Binding the edge of a sheet on a PKD domain-containing protein

An exposed beta strand offers a row of backbone hydrogen bonds to any partner that can line up beside it. On this target, a PKD domain-containing protein from Actinomycetes, the partner must also accommodate the side chains around that strand, where aromatic and aliphatic groups lie close to charged arginines.

The target sequence: MPTSEDPSGGLNFAPTFCPPDEEDEPEEESEEPQEPEEQAAESEEAEAEDAPPPPPTITTSDFLDLPFEPAGVSFEPDLVGFGYLNRHVNIFAEVETQVISQEMLGYDVDIRALPSQFHWDYGDGTTRTTSDPGEPLPEFDSAGFEVNRTDTETITSHAYSETGRFPVTVDTVFLGEYRIDGGPWIAIPGSATLTSEPGEADIWRISSRNVSGPCEDLGSWGCNGPIELDEGDSPPKIFEDQYDDHGNWIGQQG

The starting minibinder: MSRNIVEVTLEVPKSSNSSLVAREFKRFTKKVIRLLRKQFPNPEIELVAIEIEEDEDFVDVSAFLLVIGADGLDPDEVFTPDELESDDD

Modelled complex:
């Protein structure tokens, strides 16, 4: 006996059941609900046919089949994931509670995924688990000074020990809840873990050196007179007049 | 008067964002100039070359500054990474 099919596969009362549930109130009174129990039973069945169906229940399997989005890996704005060697790069999860709404059996059902736990892989062999997704740094601290966005430790930040590009991912554990017709939220057993697309930490190194230092080092730039040019090299532009046509230094010291 | 060539180098992975690299390279070059003017009473400073070297994985972008009048400038490391990376504000 059918009779009705709904759009939700796992929440469907229907299948394997049959038709004809039209409203007819013939005179229940005429058919012989005459034996009290039988009439009560038939009246109960008739009233059940006229009553709305029971509200659906959302299972773990139903929750896992819904198209919730994973968290995103995010970096400080305008930095595009760059950071400096041995400095904290602020890395955080872009995530929020998500709600999917659908109609089931005549009810408005809202199903939400609540982020609860974050498993980080920073791409250099380091992992971390946090319950906080992290967040971008404020522009100013509580004392009014600008926050250093390239070396401030946060709950989710990471400091890399090598230059390079490191793929960062986060696995987010979502807990599920549903509600019927705007009622209270009901917990769904279990959880869904969704893996982010990778973000790229881009780790740089800066240095400054005196390359003309004491002329005790024969390799020091500019110390021992002519810097010999390799075949095909051009002299630095400020020294172009200090080389002859053959790449030999002709400049003066000091 | 002393005459020094100061090299400022930024080492980046090859696939790094080139606009961001250019911006940060300029910032660090200007930072070194500013720190030299703070440390010495009246240095003459001229940007004399920009060089790019690359290997399989990295690109080094270097600025060369001619610095005259910085007597006693360290013969090796001019400013530490911490000094270059610190916030000027």
């Amino acid at each position: 006996m059918p009779t009705s099919e709904d759009p939700s596969g796992g929440l469907n009362f229907a299948p394997t059941f049959c038709p004809p549930d039209e409203e007819d109130e013939p005179e229940e009174e005429s058919e012989e609900p005459q034996e009290p129990e039988e009439q009560a039973a038939e009246s109960e069945e008739a009233e059940a046919e006229d009553a709305p169906p029971p509200p659906p229940t959302i299972t773990t399997s139903d929750f896992l089949d819904l198209p919730f989005e994973p968290a995103g890996v995010s970096f400080e704005p305008d930095l595009v994931g760059f950071g400096y060697l041995n400095r904290h790069v602020n890395i955080f999860a872009e995530v929020e509670t998500q709600v999917i709404s659908q109609e089931m059996l005549g009810y408005d059902v809202d199903i939400r995924a609540l982020p609860s736990q974050f498993h980080w892989d920073y791409g250099d062999g380091t992992t971390r688990t946090t319950s906080d997704p992290g967040e971008p740094l404020p522009e100013f601290d509580s004392a009014g000074f600008e926050v250093n966005r390239t070396d401030t430790e946060t709950i989710t930040s990471h400091a890399y020990s090598e230059t390079g590009r490191f793929p960062v991912t986060v696995d987010t554990v979502f807990l599920g809840e549903y509600r019927i017709d705007g009622g209270p939220w009901i917990a769904i057993p279990g959880s869904a873990t969704l893996t982010s697309e990778p973000g790229e930490a881009d780790i740089w190194r800066i240095s400054s050196r005196n390359v003309s230092g004491p002329c005790e080092d024969l390799g020091s730039w500019g110390c021992n007179g002519p810097i010999e040019l390799d075949e095909g090299d051009s002299p630095p532009k400020i020294f172009e007049d200090q080389y002859d046509d053959h790449g030999n230094w002709i400049g003066q010291q000091g | 008067m002393s005459r020094n060539i100061v090299e400022v180098t930024l080492e980046v992975p090859k696939s790094s964002n080139s606009s961001l690299v250019a911006r940060e390279f300029k910032r660090f070059t200007k930072k070194v100039i500013r720190l030299l003017r703070k440390q010495f009473p009246n240095p003459e400073i001229e940007l004399v070359a920009i060089e790019i070297e690359e290997d399989e994985d990295f690109v080094d972008v270097s600025a060369f500054l001619l610095v005259i009048g910085a007597d006693g400038l360290d013969p090796d490391e001019v400013f530490t990474p911490d000094e270059l990376e610190s916030d000027d504000d």

All structures and binding outcomes here were computed, not measured.

In the starting model, the binder's first strand paired with the target's backbone from Arg205 to Val211. Its first helix lay against the target's Phe82, Tyr84 and Trp204, a later loop followed the target's Ser208 to Asn210, and its second helix reached the target's Arg87 and Ile206. Each variant was made by mutating the best design so far and was compared with it.

The variant with E11T and D89K, set against the starting design, was a stronger predicted binder. In the binder's first strand, Thr11 kept the backbone pairing with the target's Arg205 and traded a hydrogen bond to target Thr163 for hydrogen bonding and packing with that arginine. At the binder's tail, Lys89 formed a salt bridge with the target's Glu146, where aspartate had offered a like charge. Either change could account for the gain, and both were carried forward.

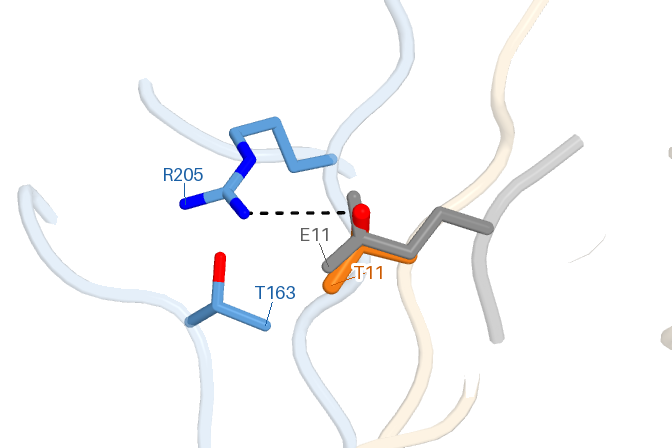
E11T, with the old side chain in gray, the new one in orange, and the target's Thr163 and Arg205 in blue. The close-ups each come from a single predicted structure, whose polar contacts are dashed; the text follows the consensus of the predictions, so the two can differ.

With N4Y and P75E, predicted affinity was maintained. Tyr4, in the binder's first strand, still rested against the target's Asn210 but lacked asparagine's hydrogen bond to it. Loop position 75 only grazed the same residue, whether proline or glutamate. The hydrogen bond seemed dispensable in this pairing, and neither mutation was kept.

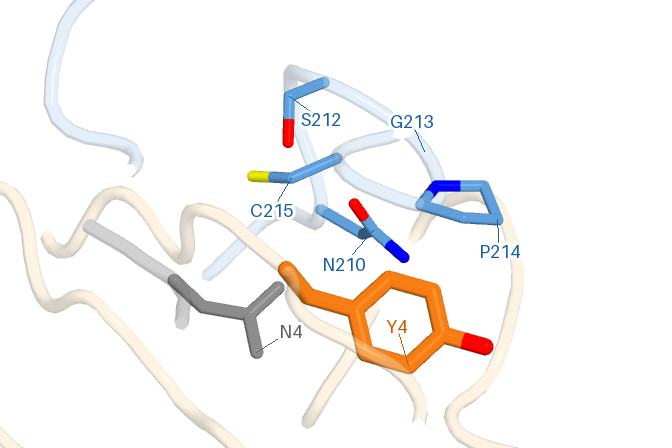
N4Y near the target's Asn210, Ser212 and Pro214.

Given E7V and V48A, modelled binding stayed level. The binder's Val7 lost glutamate's salt bridge to the target's Arg209 but preserved the backbone pairing there and the packing against target Val211. In the second strand, Ala48 touched the target's Ile238 as valine had. The salt bridge therefore looked nonessential, and the best design so far was unchanged.

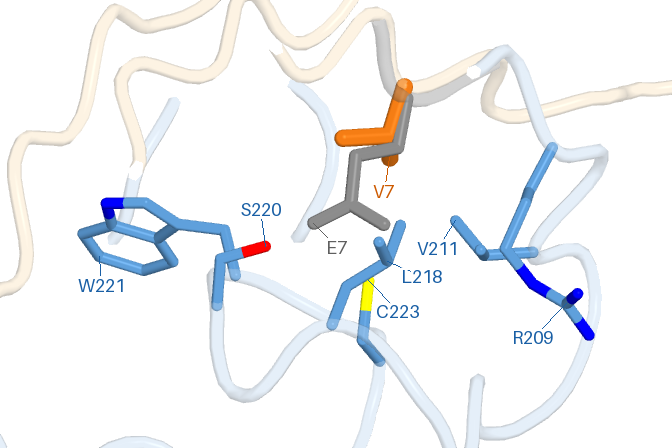
E7V near the target's Arg209, Val211 and Trp221, with the old binder laid onto the new pose.

Following T9F, the binder was predicted to bind far more weakly. Its Thr9 had sat in the middle of the first strand, paired through the backbone with the target's Ser207. The variant could not be placed reliably, so its contacts are unknown. Threonine favors strands, and a bulky ring in its place may have crowded the pairing. Thr9 stayed.

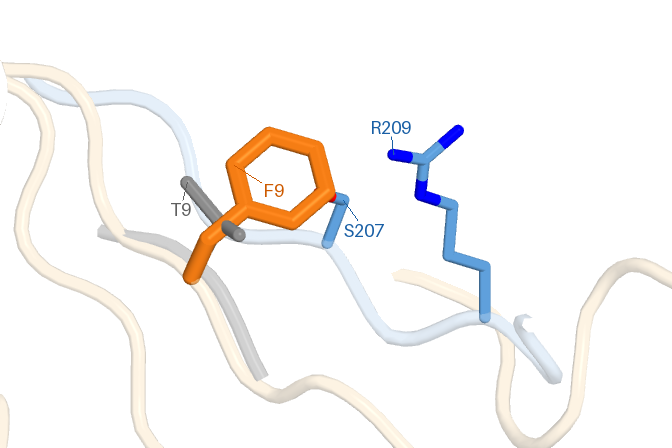
T9F near the target's Ser207 and Arg209, with the variant laid onto the earlier design's pose.

With T11E and K89H made, binding was expected to be poorer. The binder's Glu11 regained its hydrogen bond to the target's Thr163 and even formed a salt bridge with target Arg205. At the tail, the usually neutral His89 lost lysine's salt bridge to the target's Glu146. The two effects could not be separated, and the binder kept Thr11 and Lys89.

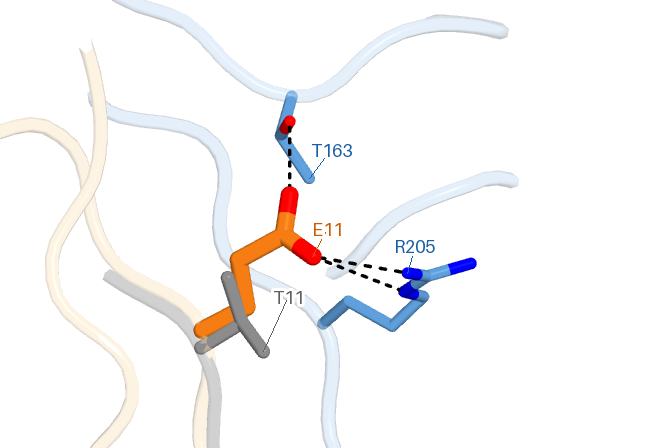
T11E beside the target's Thr163 and Arg205.

F58Y was flagged for a predicted loss of affinity. Phe58, in the binder's third strand, had leaned on the target's Thr163, and tyrosine added a hydrogen bond to that residue's backbone. Elsewhere, however, the binder's Ser15 and Ser16 lost their respective hydrogen bonds to the target's Arg165 and Trp204. The new bond may have come at the price of unsettling that loop. The mutation was dropped.

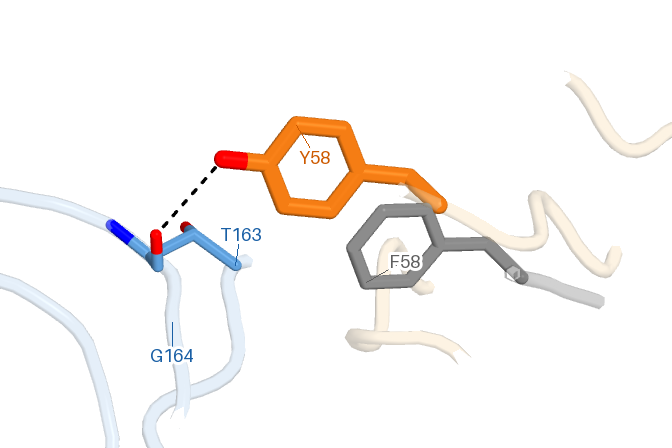
F58Y beside the target's Thr163 and Gly164.

The S16K variant, set against the best design so far, was a much weaker predicted binder. Ser16, in the loop after the binder's first strand, had hydrogen bonded to the target's Asp202 and Trp204 while nestling against the tryptophan. No dependable model of the new complex emerged. Although lysine could in principle pair with aspartate, it was probably too long for this spot, and serine was retained.

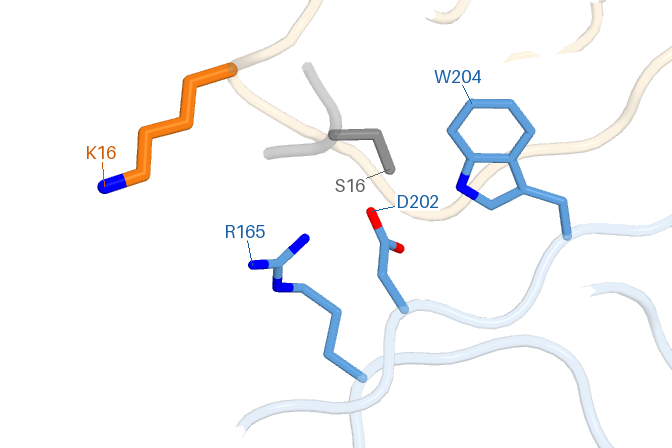
S16K near the target's Arg165, Asp202 and Trp204, with the variant laid onto the earlier design's pose.

The E77V variant's computed affinity was about the same. Glu77, in the binder's later loop, had only brushed the target's Ser208, and valine made similarly faint contact with that serine and the adjacent Arg209. A side chain so peripheral presumably had little to gain or lose. The mutation was not kept.

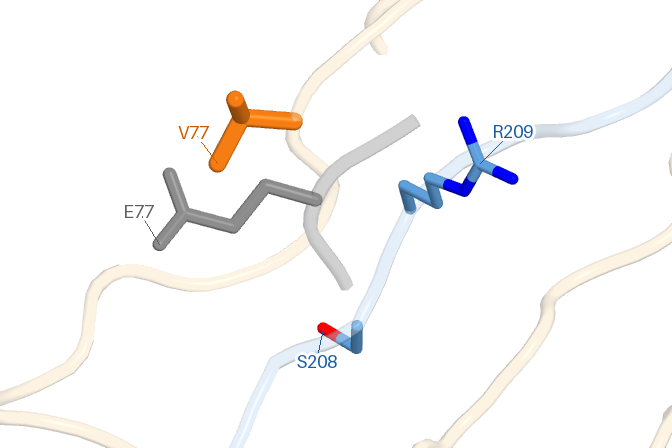
E77V beside the target's Ser208 and Arg209.

Given E7Y, predicted binding dropped. The binder's Tyr7 kept the backbone pairing with the target's Arg209, lost the salt bridge, and reached the target's Trp221 and Gly222. Nearby, the binder's Ile5 lost a backbone hydrogen bond to target Ser212. Since the earlier valine variant had tolerated losing the salt bridge, the likelier cause was a large ring disturbing the strand. Glu7 remained.

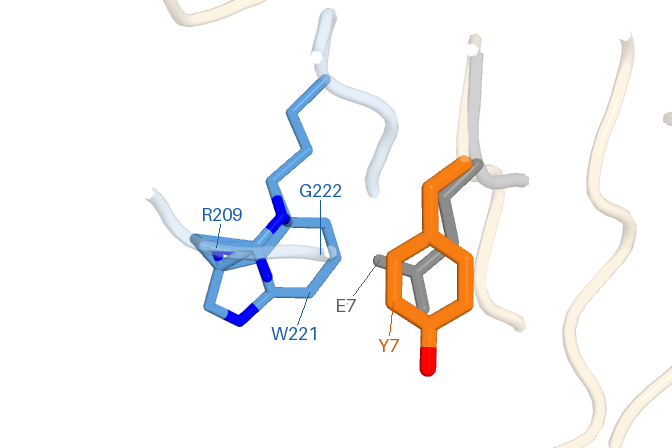
E7Y near the target's Arg209, Trp221 and Gly222, with the old binder laid onto the new pose.

Following S15G, the binder was predicted to bind more strongly. The contacts did not explain this well, because glycine gave up serine's hydrogen bond to the target's Arg165. The binder's Pro13 and Glu46 gained contacts with the target's Thr163 and Lys237 respectively, while its Leu20 left target Trp204. Glycine's backbone freedom may have let the loop settle more comfortably. This became the best design so far.

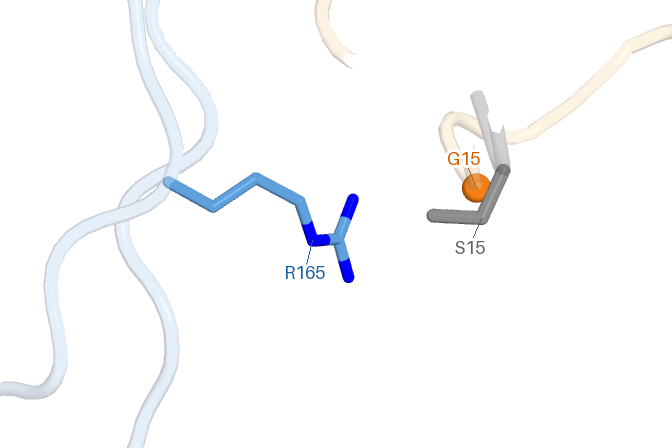
S15G beside the target's Arg165.

With S16Y made, binding was expected to be far poorer. The prediction gave no trustworthy placement for the variant. Tyrosine has a hydroxyl, but carries it at the far end of a large ring, where it probably could not reproduce serine's bonds to the target's Asp202 and Trp204. As with lysine, size seemed to be the obstacle, and the binder kept Ser16.

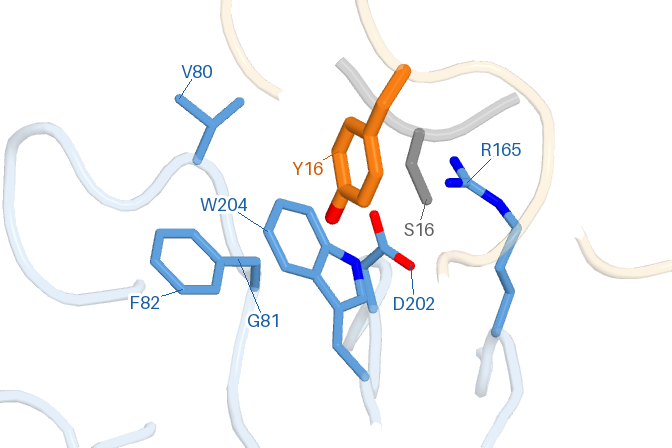
S16Y near the target's Phe82, Asp202 and Trp204, with the variant laid onto the earlier design's pose.

E85L was flagged for a predicted gain in affinity. Glu85, in the binder's second helix, had lain against the target's Tyr84, Arg87 and Ile206 and formed a salt bridge with the arginine. Leucine touched the same residues without the charge. This patch apparently valued nonpolar packing above the ion pair, perhaps because stripping water from a carboxylate is costly. Leu85 was carried forward.

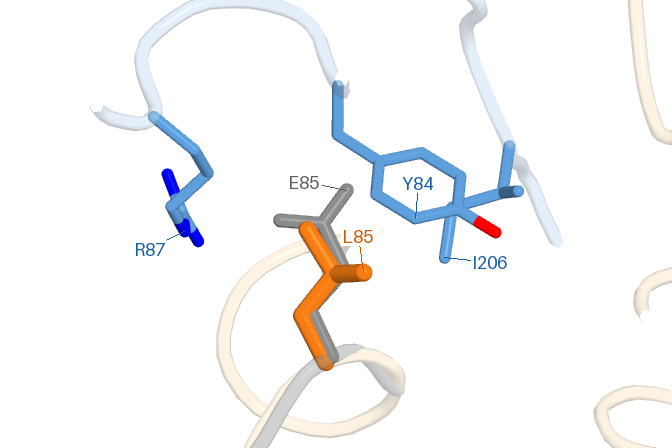
E85L near the target's Tyr84, Arg87 and Ile206, with the old binder laid onto the new pose.

The V12I variant, compared with the best design so far, was a weaker predicted binder. Both side chains, near the end of the binder's first strand, packed against the target's Trp204, and the binder's Pro13 gained a contact with target Ile203. These contacts offered no clear cause, though the extra carbon may have spoiled a close fit. Valine was retained.

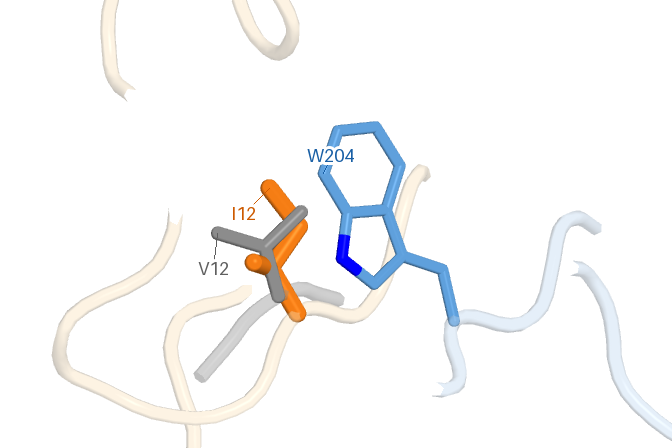
V12I beside the target's Trp204.

The F28L variant's modelled affinity was maintained. In the binder's first helix, Phe28 had spanned the target's Tyr84 and Ile206, whereas leucine reached only the isoleucine. The binder's Ile5 also lost contact with target Trp221, and its Leu10 with target Ile206. A smaller hydrophobic residue seemed adequate here, but it brought no advantage and was not adopted.

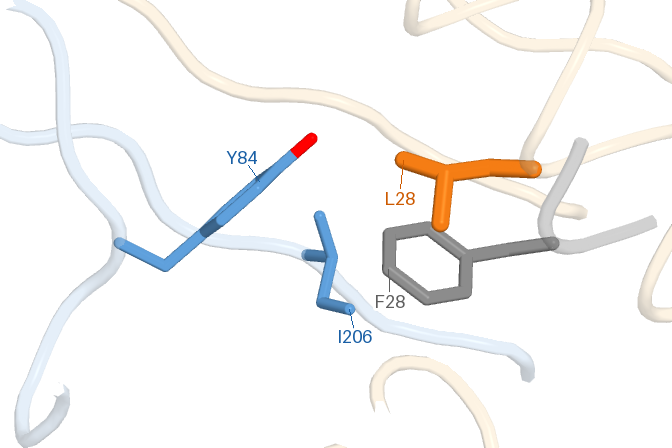
F28L beside the target's Tyr84 and Ile206.

Given L85A, predicted binding fell sharply. Alanine still touched the target's Arg87 but could not reach its Tyr84 or Ile206. The binder's Asp74 and Asp76 also lost their backbone hydrogen bonds to the target's Asn210. This suggested that leucine both covered the hydrophobic patch and helped hold the preceding loop in place. Leu85 stayed.

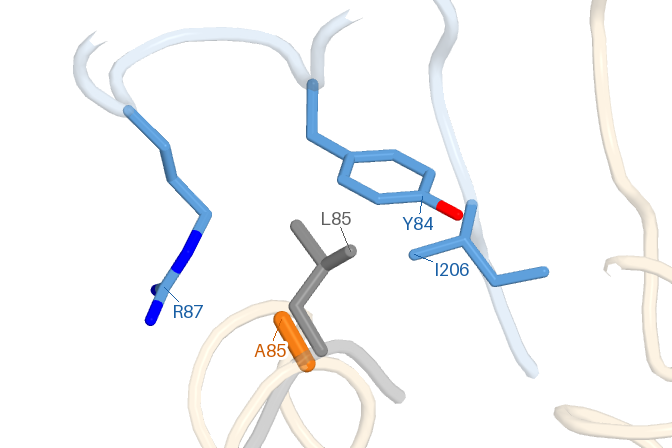
L85A beside the target's Tyr84, Arg87 and Ile206.

Following F79G and L85M, the binder was predicted to bind more weakly. Its loop lost the backbone hydrogen bond from position 79 to the target's Ser208, although the neighbouring Val78 exchanged packing against that serine for such a bond. The binder's Met85 touched the target's Tyr84 and Arg87 but missed Ile206. A looser loop, poorer packing or both could have been responsible, and neither mutation was kept.

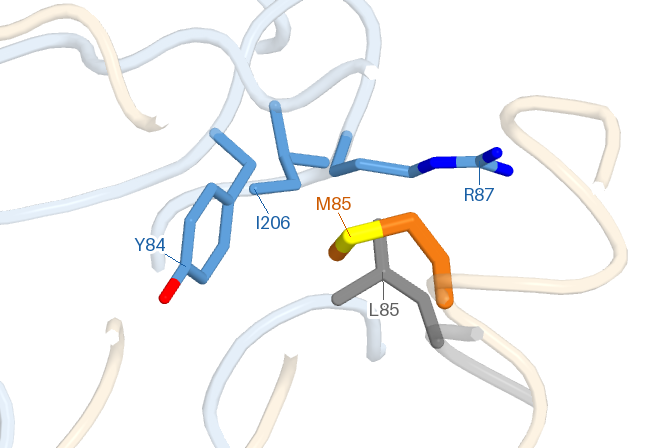
L85M beside the target's Tyr84, Arg87 and Ile206.

The best design overall carried E11T, S15G, E85L and D89K. It ranked far above the start in predicted binding, and its interface was modelled with confidence.

Its sequence: MSRNIVEVTLTVPKGSNSSLVAREFKRFTKKVIRLLRKQFPNPEIELVAIEIEEDEDFVDVSAFLLVIGADGLDPDEVFTPDELLSDDK

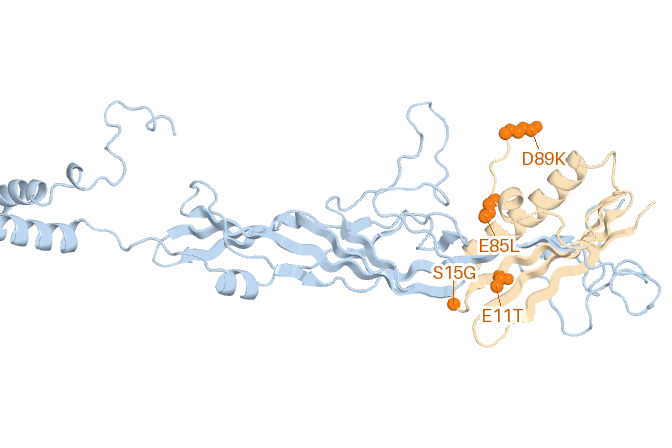
The whole final complex, with the target in pale blue, the binder in pale orange, and side chains that differ from the start as orange spheres.

The predictions favored a binder whose positions 5, 7, 9 and 11 paired with the target's backbone from Arg205 to Val211, supported by a loop along the target's Ser208 to Asn210. On the binder, they preferred threonine to phenylalanine at 9 and accepted glutamate or valine at 7. Its Thr11 and Lys89 were favored as a pair, although the tail's salt bridge was not among the final model's contacts. Around the target's Trp204, they favored compact binder residues: valine at 12, glycine at 15 and especially a small, hydrogen bonding serine at 16. Against the target's Tyr84 and Ile206, they favored leucine at binder position 85, with either phenylalanine or leucine at 28.

The changes to avoid, by these predictions, were aromatic rings at binder positions 7 and 9, larger side chains at 12 and 16, an added hydroxyl at 58, and a side chain at 85 too short to cover its patch. Across the series, a good fit appeared to matter more than an extra salt bridge or hydrogen bond.